The target was a T9SS type A sorting domain-containing protein from an Aerophobetes bacterium.

Target sequence: MRADLKVGLPAVAPALESLIVYPNPFKAAAGHSYITFEALTKEVTIRIFTLSGELVRKVELPFQYSWNWDLKNEQGEDVARGIYLYLVTNEAGEMRRGKIAVL

Starting nanobody, numbered sequentially along the chain: QVQLVESGGGVVQAGGSLRLSCAASGSISKIILMAWYRQAPGNVRRLVAAIMSNGYVINYEDSVRGRFTISRDNAENTVSLQMNSLKPEDTAIYYCNVDFLLAGSSESYDSWGQGTQVTVSS

Backbone model:
């Protein structure tokens, strides 16, 4: 079933206020495969940084309700265990941010 | 507790320049992200630009790209917005927002400035 087939439901969220990012913490030992960014608006950019400010991953999503981060950096390598900062921005000028623990 | 002091707003003719400044003070171990937002009359507050602690610029609103420059001084915990070639459409209240770690804490927090008015007359 396509998530956007229900009558009246938008294909993307109207605002980033409903953004949810899970699982947090991410635990490979618990069988987690991705971190999901859900309730995205149109024209979103997601950036993931180390706490030192180094860019880990950047994606631009023009029209997509959710995105799964596979825990890989820009070079396709698995990220180290630790705390990461995410920033989600859109062309409407919203920004949401938070931290993710990768165990 | 963290306090933000904004300055540099005012009235300027179109084509002119202003430099906004926002200084953060308090029990801060690190400022992670500093940002400028603006709110035009009748509109929602929107992101203008943001900058990470290492100087990485997150974004520029399309309408200001090439005219505005965000910068930060980590020694003074200050973010600035140099605004050149100002247009009447840039008229807004400008707010700084910072994301930081308090001294002795691993938790991050954010704080807003009071806002500073920029008015660009034609």
């Amino acid at each position: 079933m396509r998530a956007d087939l229900k009558v009246g439901l938008p294909a993307v969220a109207p605002a980033l206020e409903s953004l949810i990012v899970y699982p947090n913490p991410f635990k490979a030992a618990a069988g987690h495969s991705y971190i999901t960014f859900e309730a995205l608006t149109k024209e979103v950019t997601i950036r993931i940084f180390t706490l030192s400010g180094e860019l880990v991953r950047k994606v631009e999503l023009p029209f997509q309700y959710s995105w799964n981060w596979d825990l890989k950096n820009e070079q396709g390598e698995d990220v180290a265990r630790g705390i990461y900062l995410y920033l989600v921005t859109n062309e409407a000028g919203e920004m949401r941010r938070g931290k993710i623990a990768v165990l | 507790q963290v306090q933000l002091v904004e300055s540099g707003g005012g009235v300027v003719q179109a084509g002119g320049s202003l430099r906004l400044s926002c200084a953060a003070s308090g029990s801060i171990s690190k400022i992670i992200l500093m940002a400028w937002y603006r709110q035009a009359p009748g509109n929602v507050r929107r992101l203008v630009a943001a900058i990470m602690s290492n100087g990485y610029v997150i974004n520029y609103e399309d309408s200001v790209r090439g005219r505005f420059t965000i910068s930060r001084d980590n020694a003074e915990n200050t973010v600035s917005l140099q605004m050149n070639s100002l247009k009447p459409e840039d008229t807004a209240i400008y707010y700084c927002n910072v994301d930081f770690l308090l001294a002795g804490s691993s938790e991050s927090y954010d704080s807003w400035g009071q806002g500073t008015q920029v008015t660009v007359s034609s």

All structures and effects below were computed, and none was measured in an experiment.

The first mutant combined I58F in CDR2 with D99T in CDR3. Ile58 had rested against the target's Arg47, Phe49 and Leu87 and made a backbone hydrogen bond to Arg47, while Asp99 had leaned on target Arg97. The pair rendered the binder less potent in the prediction, and the starting design remained the template. Thr99 hydrogen-bonded to Arg97, but Phe58 lost both Phe49 and the backbone bond, perhaps because the ring was too bulky.

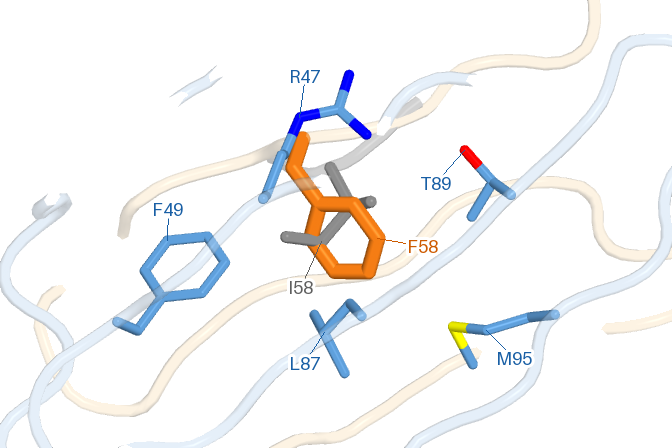
I58F beside target Arg47, Phe49 and Leu87, with the old side chain in gray, the new one in orange and the target's residues in blue. The close-ups each come from a single predicted structure, whose polar contacts are dashed; the text counts only contacts that most of the models share.

Next came N54D with L101I. Asn54 in CDR2 had touched target Gly53 and hydrogen-bonded to its backbone, and Leu101 in CDR3 had grazed target Lys99. Predicted binding worsened sharply, and the mutant could not be placed reliably on the target. An acid near target Glu54 may have been unfavorable, though the two changes were not separated.

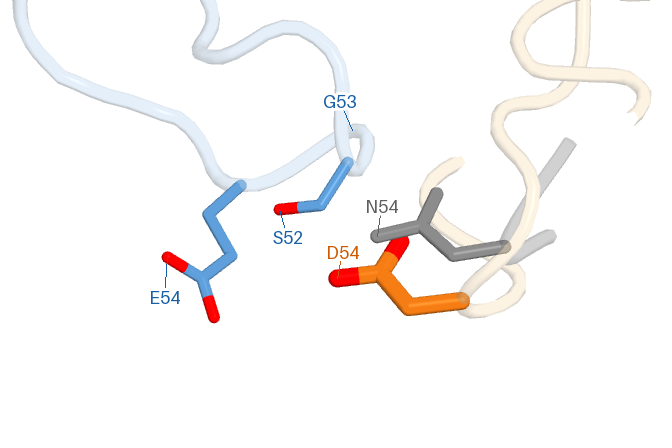
N54D next to target Ser52, Gly53 and Glu54.

L33V and N54Y altered the CDR1 leucine that lay on the target's Leu87, Met95 and Arg97, and the asparagine at target Gly53. With both, the binder likely ranked far below the template. No dependable binding geometry emerged. Valine may have been too short for the hydrophobic patch, or tyrosine too large for the loop.

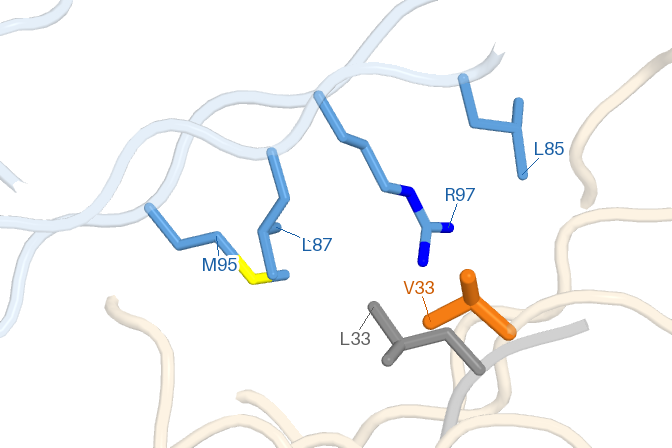
L33V facing target Leu85, Leu87, Met95 and Arg97.

A35L was paired with Y56H. Ala35 had only brushed target Met95, whereas Tyr56 in CDR2 had covered target Phe49 and Leu55. The modelled interaction lost much of its strength against the template, and the mutant's position was uncertain. Leucine could have crowded a tight space, and histidine offers a smaller, more polar ring to a hydrophobic surface.

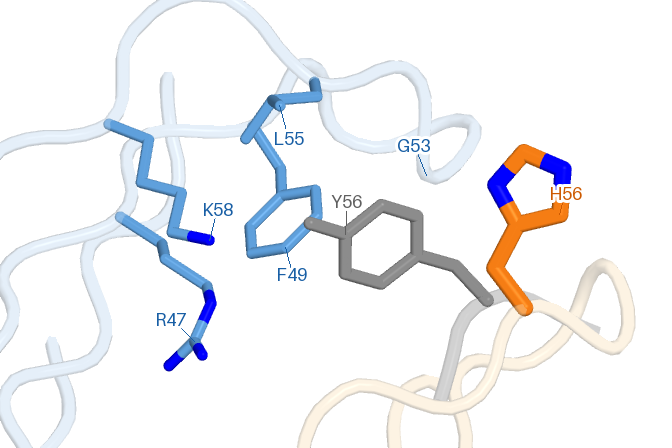
Y56H, laid onto the earlier design's pose, near target Arg47, Phe49 and Leu55.

Y56M alone replaced the same ring over target Phe49 and Leu55. The computed call was worse. Met56 kept Phe49 but lost Leu55, and the binder's Leu33, Arg46 and Leu47 gave up contacts along the target's Glu91 to Met95 stretch. A flexible chain probably steadied the interface less well than a broad ring.

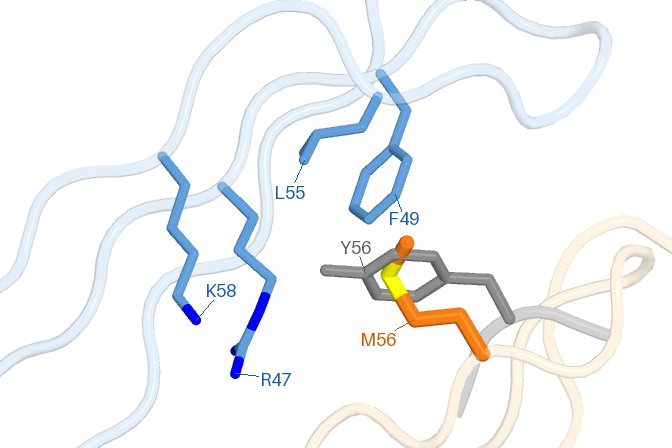
Y56M with target Arg47, Phe49 and Leu55.

A35F and S106N changed the alanine near target Met95 and a CDR3 serine whose backbone had bonded to target Lys99. Given these changes, the model expected greatly diminished binding, and it found no convincing placement. Both mutants that enlarged Ala35 had now fared badly, suggesting little room there, although each carried a second change.

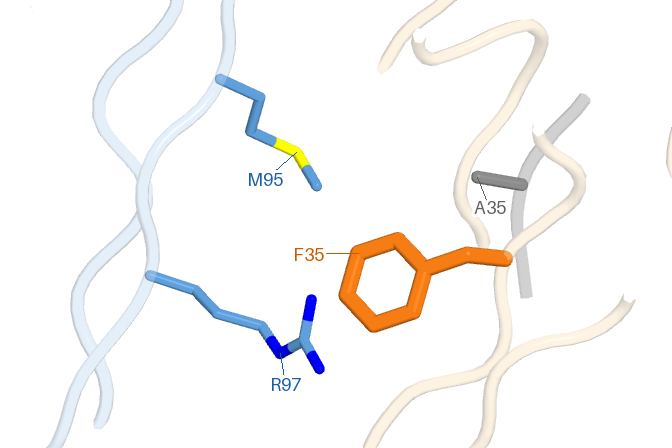
A35F beside target Met95 and Arg97.

I58V and D99E shortened the side chain on the target's Arg47, Phe49 and Leu87 and lengthened the acid against target Arg97. They rendered the binder neither more nor less potent in the prediction, so the template stayed. Glu99 formed a salt bridge with Arg97, and Val58 kept its backbone bond to Arg47. However, Val58 missed Phe49, and binder Leu33 let go of Met95 and Arg97, so gains and losses may have cancelled.

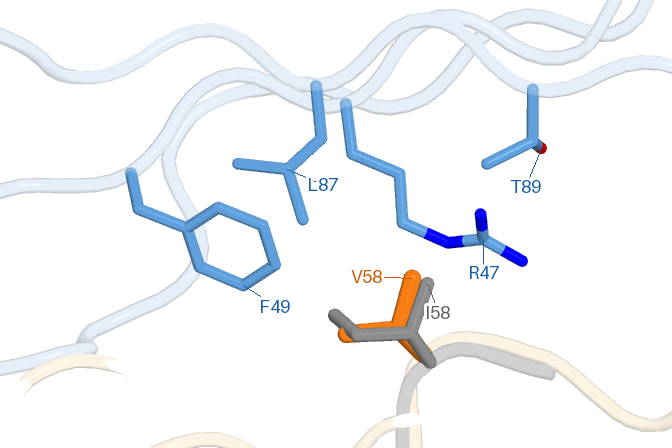
I58V near target Arg47, Phe49 and Leu87.

L101R put a positive charge on the CDR3 residue that had skimmed target Lys99. Computed binding worsened. Arg101 made only a glancing contact with target Leu51. The contacts did not explain the loss, though repulsion from Lys99 was possible.

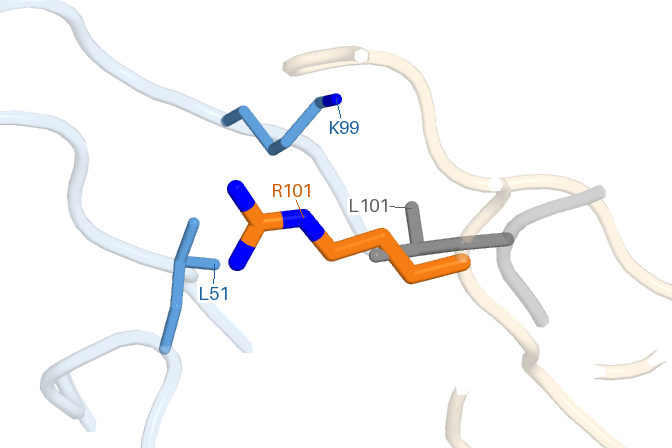
L101R with target Leu51 and Lys99.

Y56I put a branched aliphatic residue in place of the tyrosine on target Phe49 and Leu55. The binder likely ranked far below the template and had no trustworthy docked position. Together with the methionine result, this suggested that hydrophobicity alone was insufficient and that the tyrosine's shape and reach mattered.

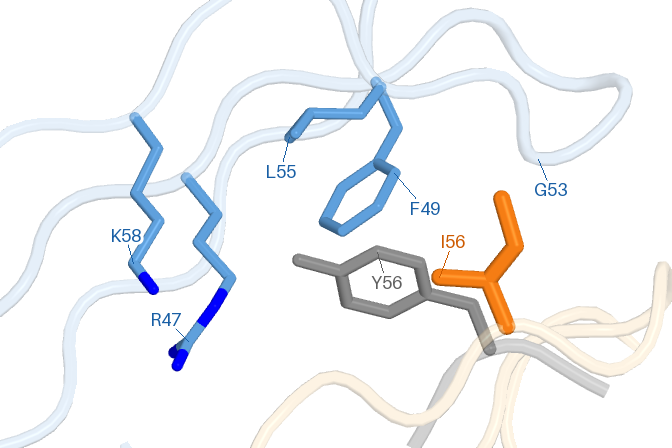
Y56I facing target Arg47, Phe49 and Leu55.

N54S shortened the CDR2 residue that had bonded to the backbone of target Gly53. The predicted interaction gained strength, and this mutant became the template. Ser54 kept both the bond and the close contact, while neighboring Ser53 added a hydrogen bond to the backbone of target Ser52. Binder Ile32 reached target Leu85, and Met52 shifted from Leu85 to Leu87. A small, uncharged polar side chain probably let CDR2 settle closer to the target loop.

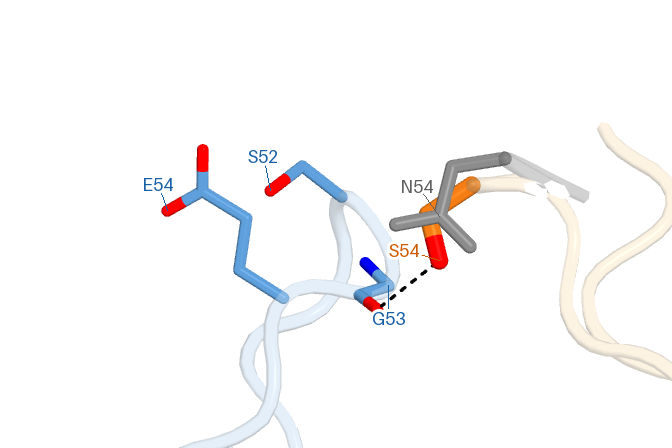
N54S against target Ser52, Gly53 and Glu54.

F100V and S106I both lay in CDR3. Phe100 had made no lasting contact with the target, and Ser106 had made the backbone bond to target Lys99. The computed call was better, and both were carried forward. Val100 also lacked a stable contact. Ile106 traded the bond for contact with target Ile83, and binder Ser108 now hydrogen-bonded to Lys99. The new hydrophobic pairing was a plausible cause, but neither change was tested alone.

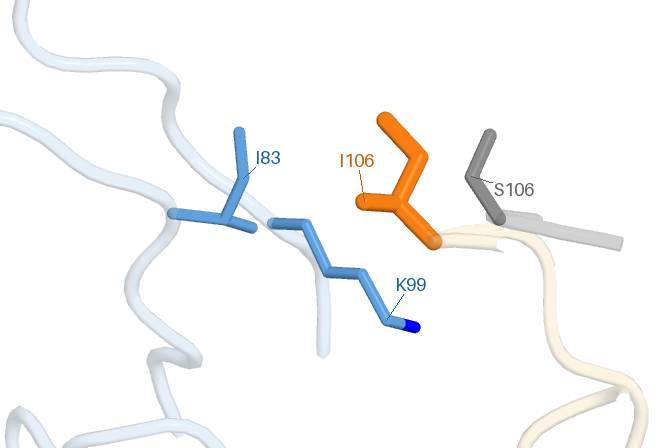
S106I beside target Ile83 and Lys99.

K30N replaced a CDR1 lysine that had lightly touched target Leu51 and Ser52. Given this change, the model expected essentially unaltered binding, and it was not kept. Asn30 still grazed Leu51, and binder Ile32 regained a contact with target Leu85 that had lapsed in the template. Position 30 seemed too peripheral to matter much.

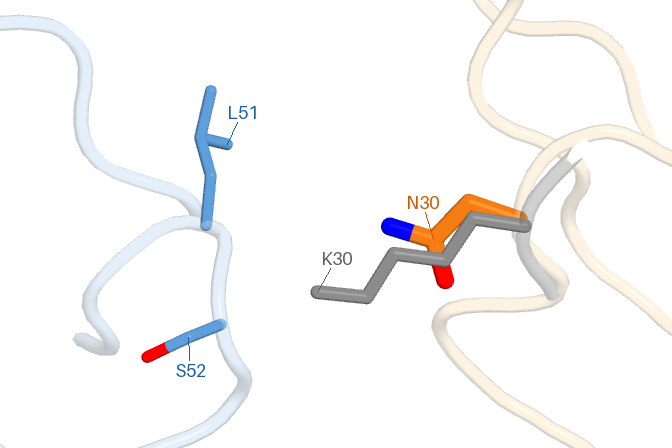
K30N near target Leu51 and Ser52.

D99W and D110E changed two CDR3 acids near target Arg97. In the template, Asp99 had leaned on it and Asp110 had hardly reached it. The changes rendered the binder more potent in the prediction and gave the new template. Trp99 spread across the target's Leu85, Leu87, Arg97 and Gly98, and Glu110 formed a salt bridge with Arg97. Binder Tyr37 also hydrogen-bonded to Arg97, and Ile106 gained a backbone bond to target Lys99. The indole probably covered hydrophobic surface that aspartate could not, while the longer acid paired with the arginine's charge.

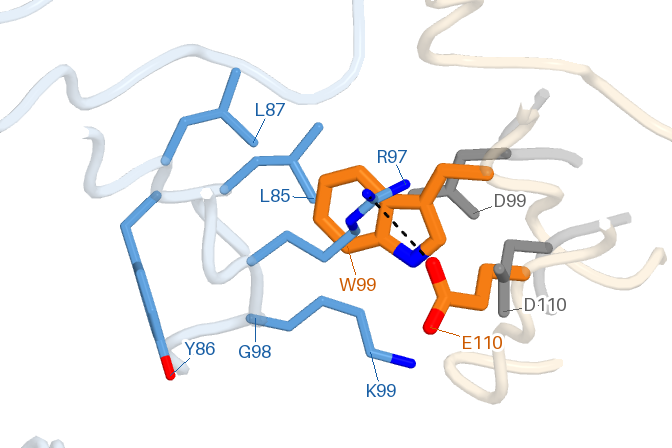
D99W and D110E with target Leu85, Leu87, Arg97 and Gly98.

K30R was combined with the reversion W99D. Lys30 had by now bonded to the backbone of target Leu51, and Trp99 had covered the patch around target Leu85 and Leu87. Predicted binding worsened. Arg30 kept the bond, but Asp99 scarcely met target Arg97, and binder Ile106 lost its bond to Lys99. This pointed to the tryptophan as important, although the reversion was not made alone.

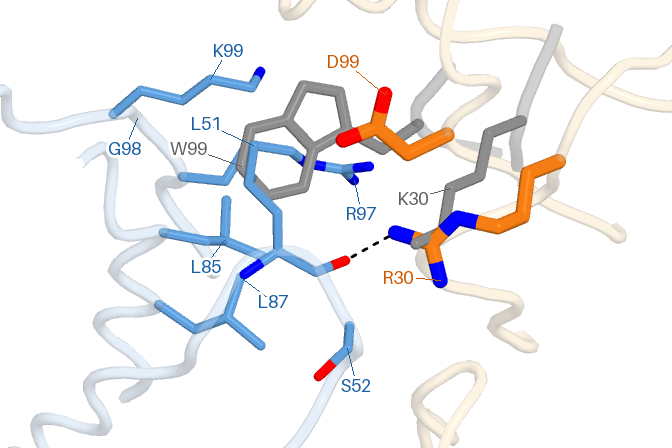
W99D and K30R with target Leu51, Leu85, Leu87 and Arg97.

L33F and I106V altered the leucine on target Leu87 and Met95 and the isoleucine that touched target Ile83 and bonded to Lys99. With them, the binder likely ranked far below the template. Both new residues kept those contacts, and Phe33 added target Arg97. However, binder Trp99 lost Leu87 and Tyr37 lost its bond to Arg97, so the larger ring may have displaced its neighbors.

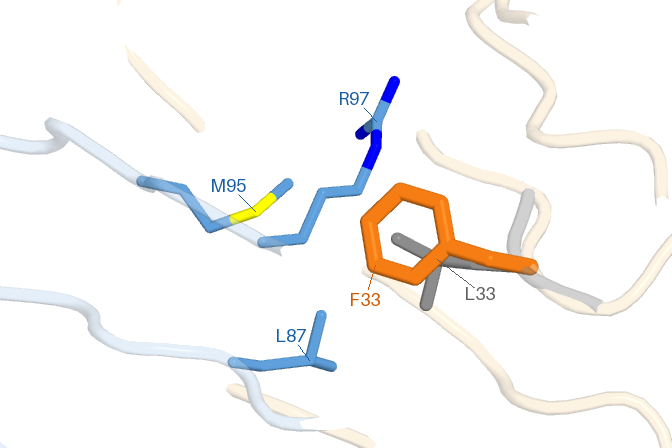
L33F against target Leu87, Met95 and Arg97.

K30S removed the lysine that had hydrogen-bonded to the backbone of target Leu51. The modelled interaction kept roughly the strength of the template, which stayed in place. Ser30 had no persistent target contact, and binder Ile106 slipped off target Ile83. The lysine's bond was apparently dispensable.

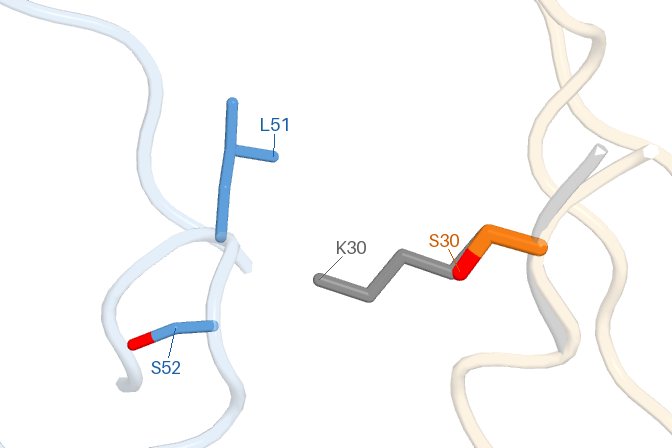
K30S near target Leu51 and Ser52.

I58L came with S108K. Ile58 had rested on target Arg47, and Ser108 had been in only marginal contact with target Lys99. The computed call was worse. Leu58 still met Arg47, while Lys108 found no regular partner. The binder's Tyr37, Ser53 and Ile106 all lost hydrogen bonds to the target. A lysine near Lys99 may have been repelled, though the altered branching at position 58 could also have contributed.

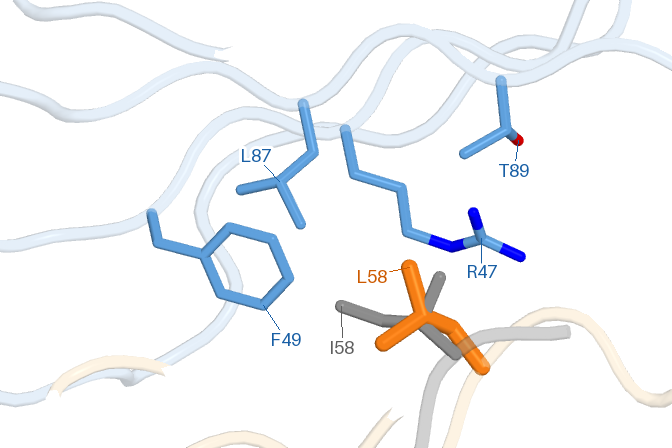
I58L beside target Arg47, Phe49 and Leu87.

L33I and I106L swapped isomers at the position on target Leu87 and Met95 and the one at target Ile83 and Lys99. Given both, the model expected diminished binding. Leu106 kept its contacts and lay more closely on Lys99, but Ile33 lost Met95 and binder Trp99 lost Leu87. Leucine's shape probably fitted position 33 best, although every alternative came with a second change.

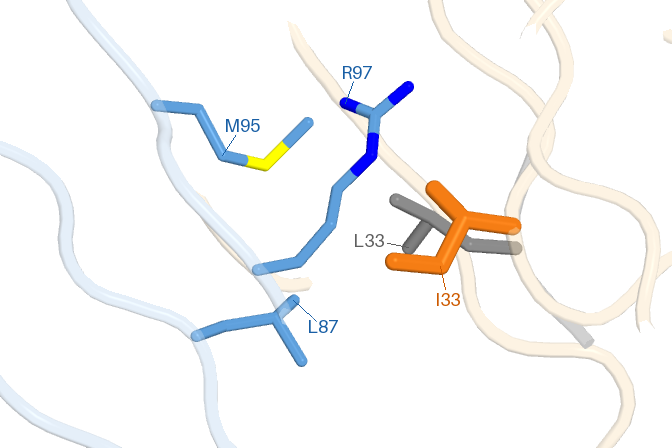
L33I facing target Leu87, Met95 and Arg97.

The best design carried N54S, D99W, F100V, S106I and D110E. It was predicted to bind far better than the starting nanobody, and its interface was modelled with confidence.

Final sequence: QVQLVESGGGVVQAGGSLRLSCAASGSISKIILMAWYRQAPGNVRRLVAAIMSSGYVINYEDSVRGRFTISRDNAENTVSLQMNSLKPEDTAIYYCNVWVLLAGSIESYESWGQGTQVTVSS

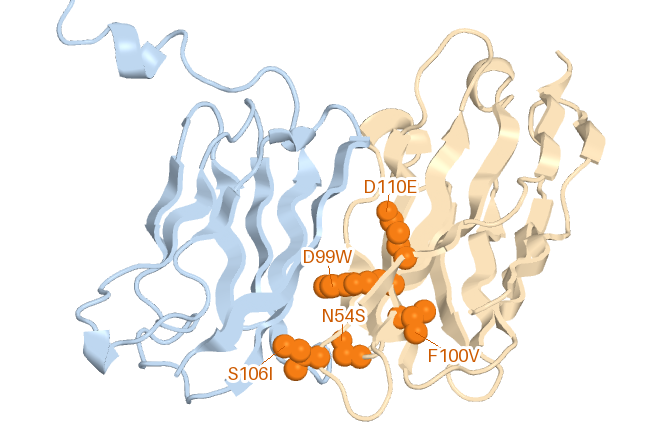
The whole final complex, with the target in pale blue, the binder in pale orange and the side chains that differ from the start as orange spheres.

Overall, the predictions favored close hydrophobic cover of the target's strands: Trp99 over Leu85, Leu87 and Gly98, Leu33 on Leu87 and Met95, Ile106 at Ile83, and the tyrosine ring at position 56 over Phe49 and Leu55. Target Arg97 was best met by the binder's Glu110, with hydrogen bonds from Tyr37 and Asn97. The target loop at Ser52 and Gly53 suited a small, neutral hydrogen-bonding residue, Ser54. A beta-branched residue at binder position 58 suited target Arg47, framework Arg46 and Leu47 held the backbone of target Ala92 and Gly93, and position 30 was tolerant. The predictions disfavored replacing Tyr56 and placing arginine at position 101. Less certainly, because these changes came in pairs, they also disfavored enlarging Ala35, reshaping Leu33, acid or bulk at position 54, phenylalanine or leucine at 58, and lysine at 108.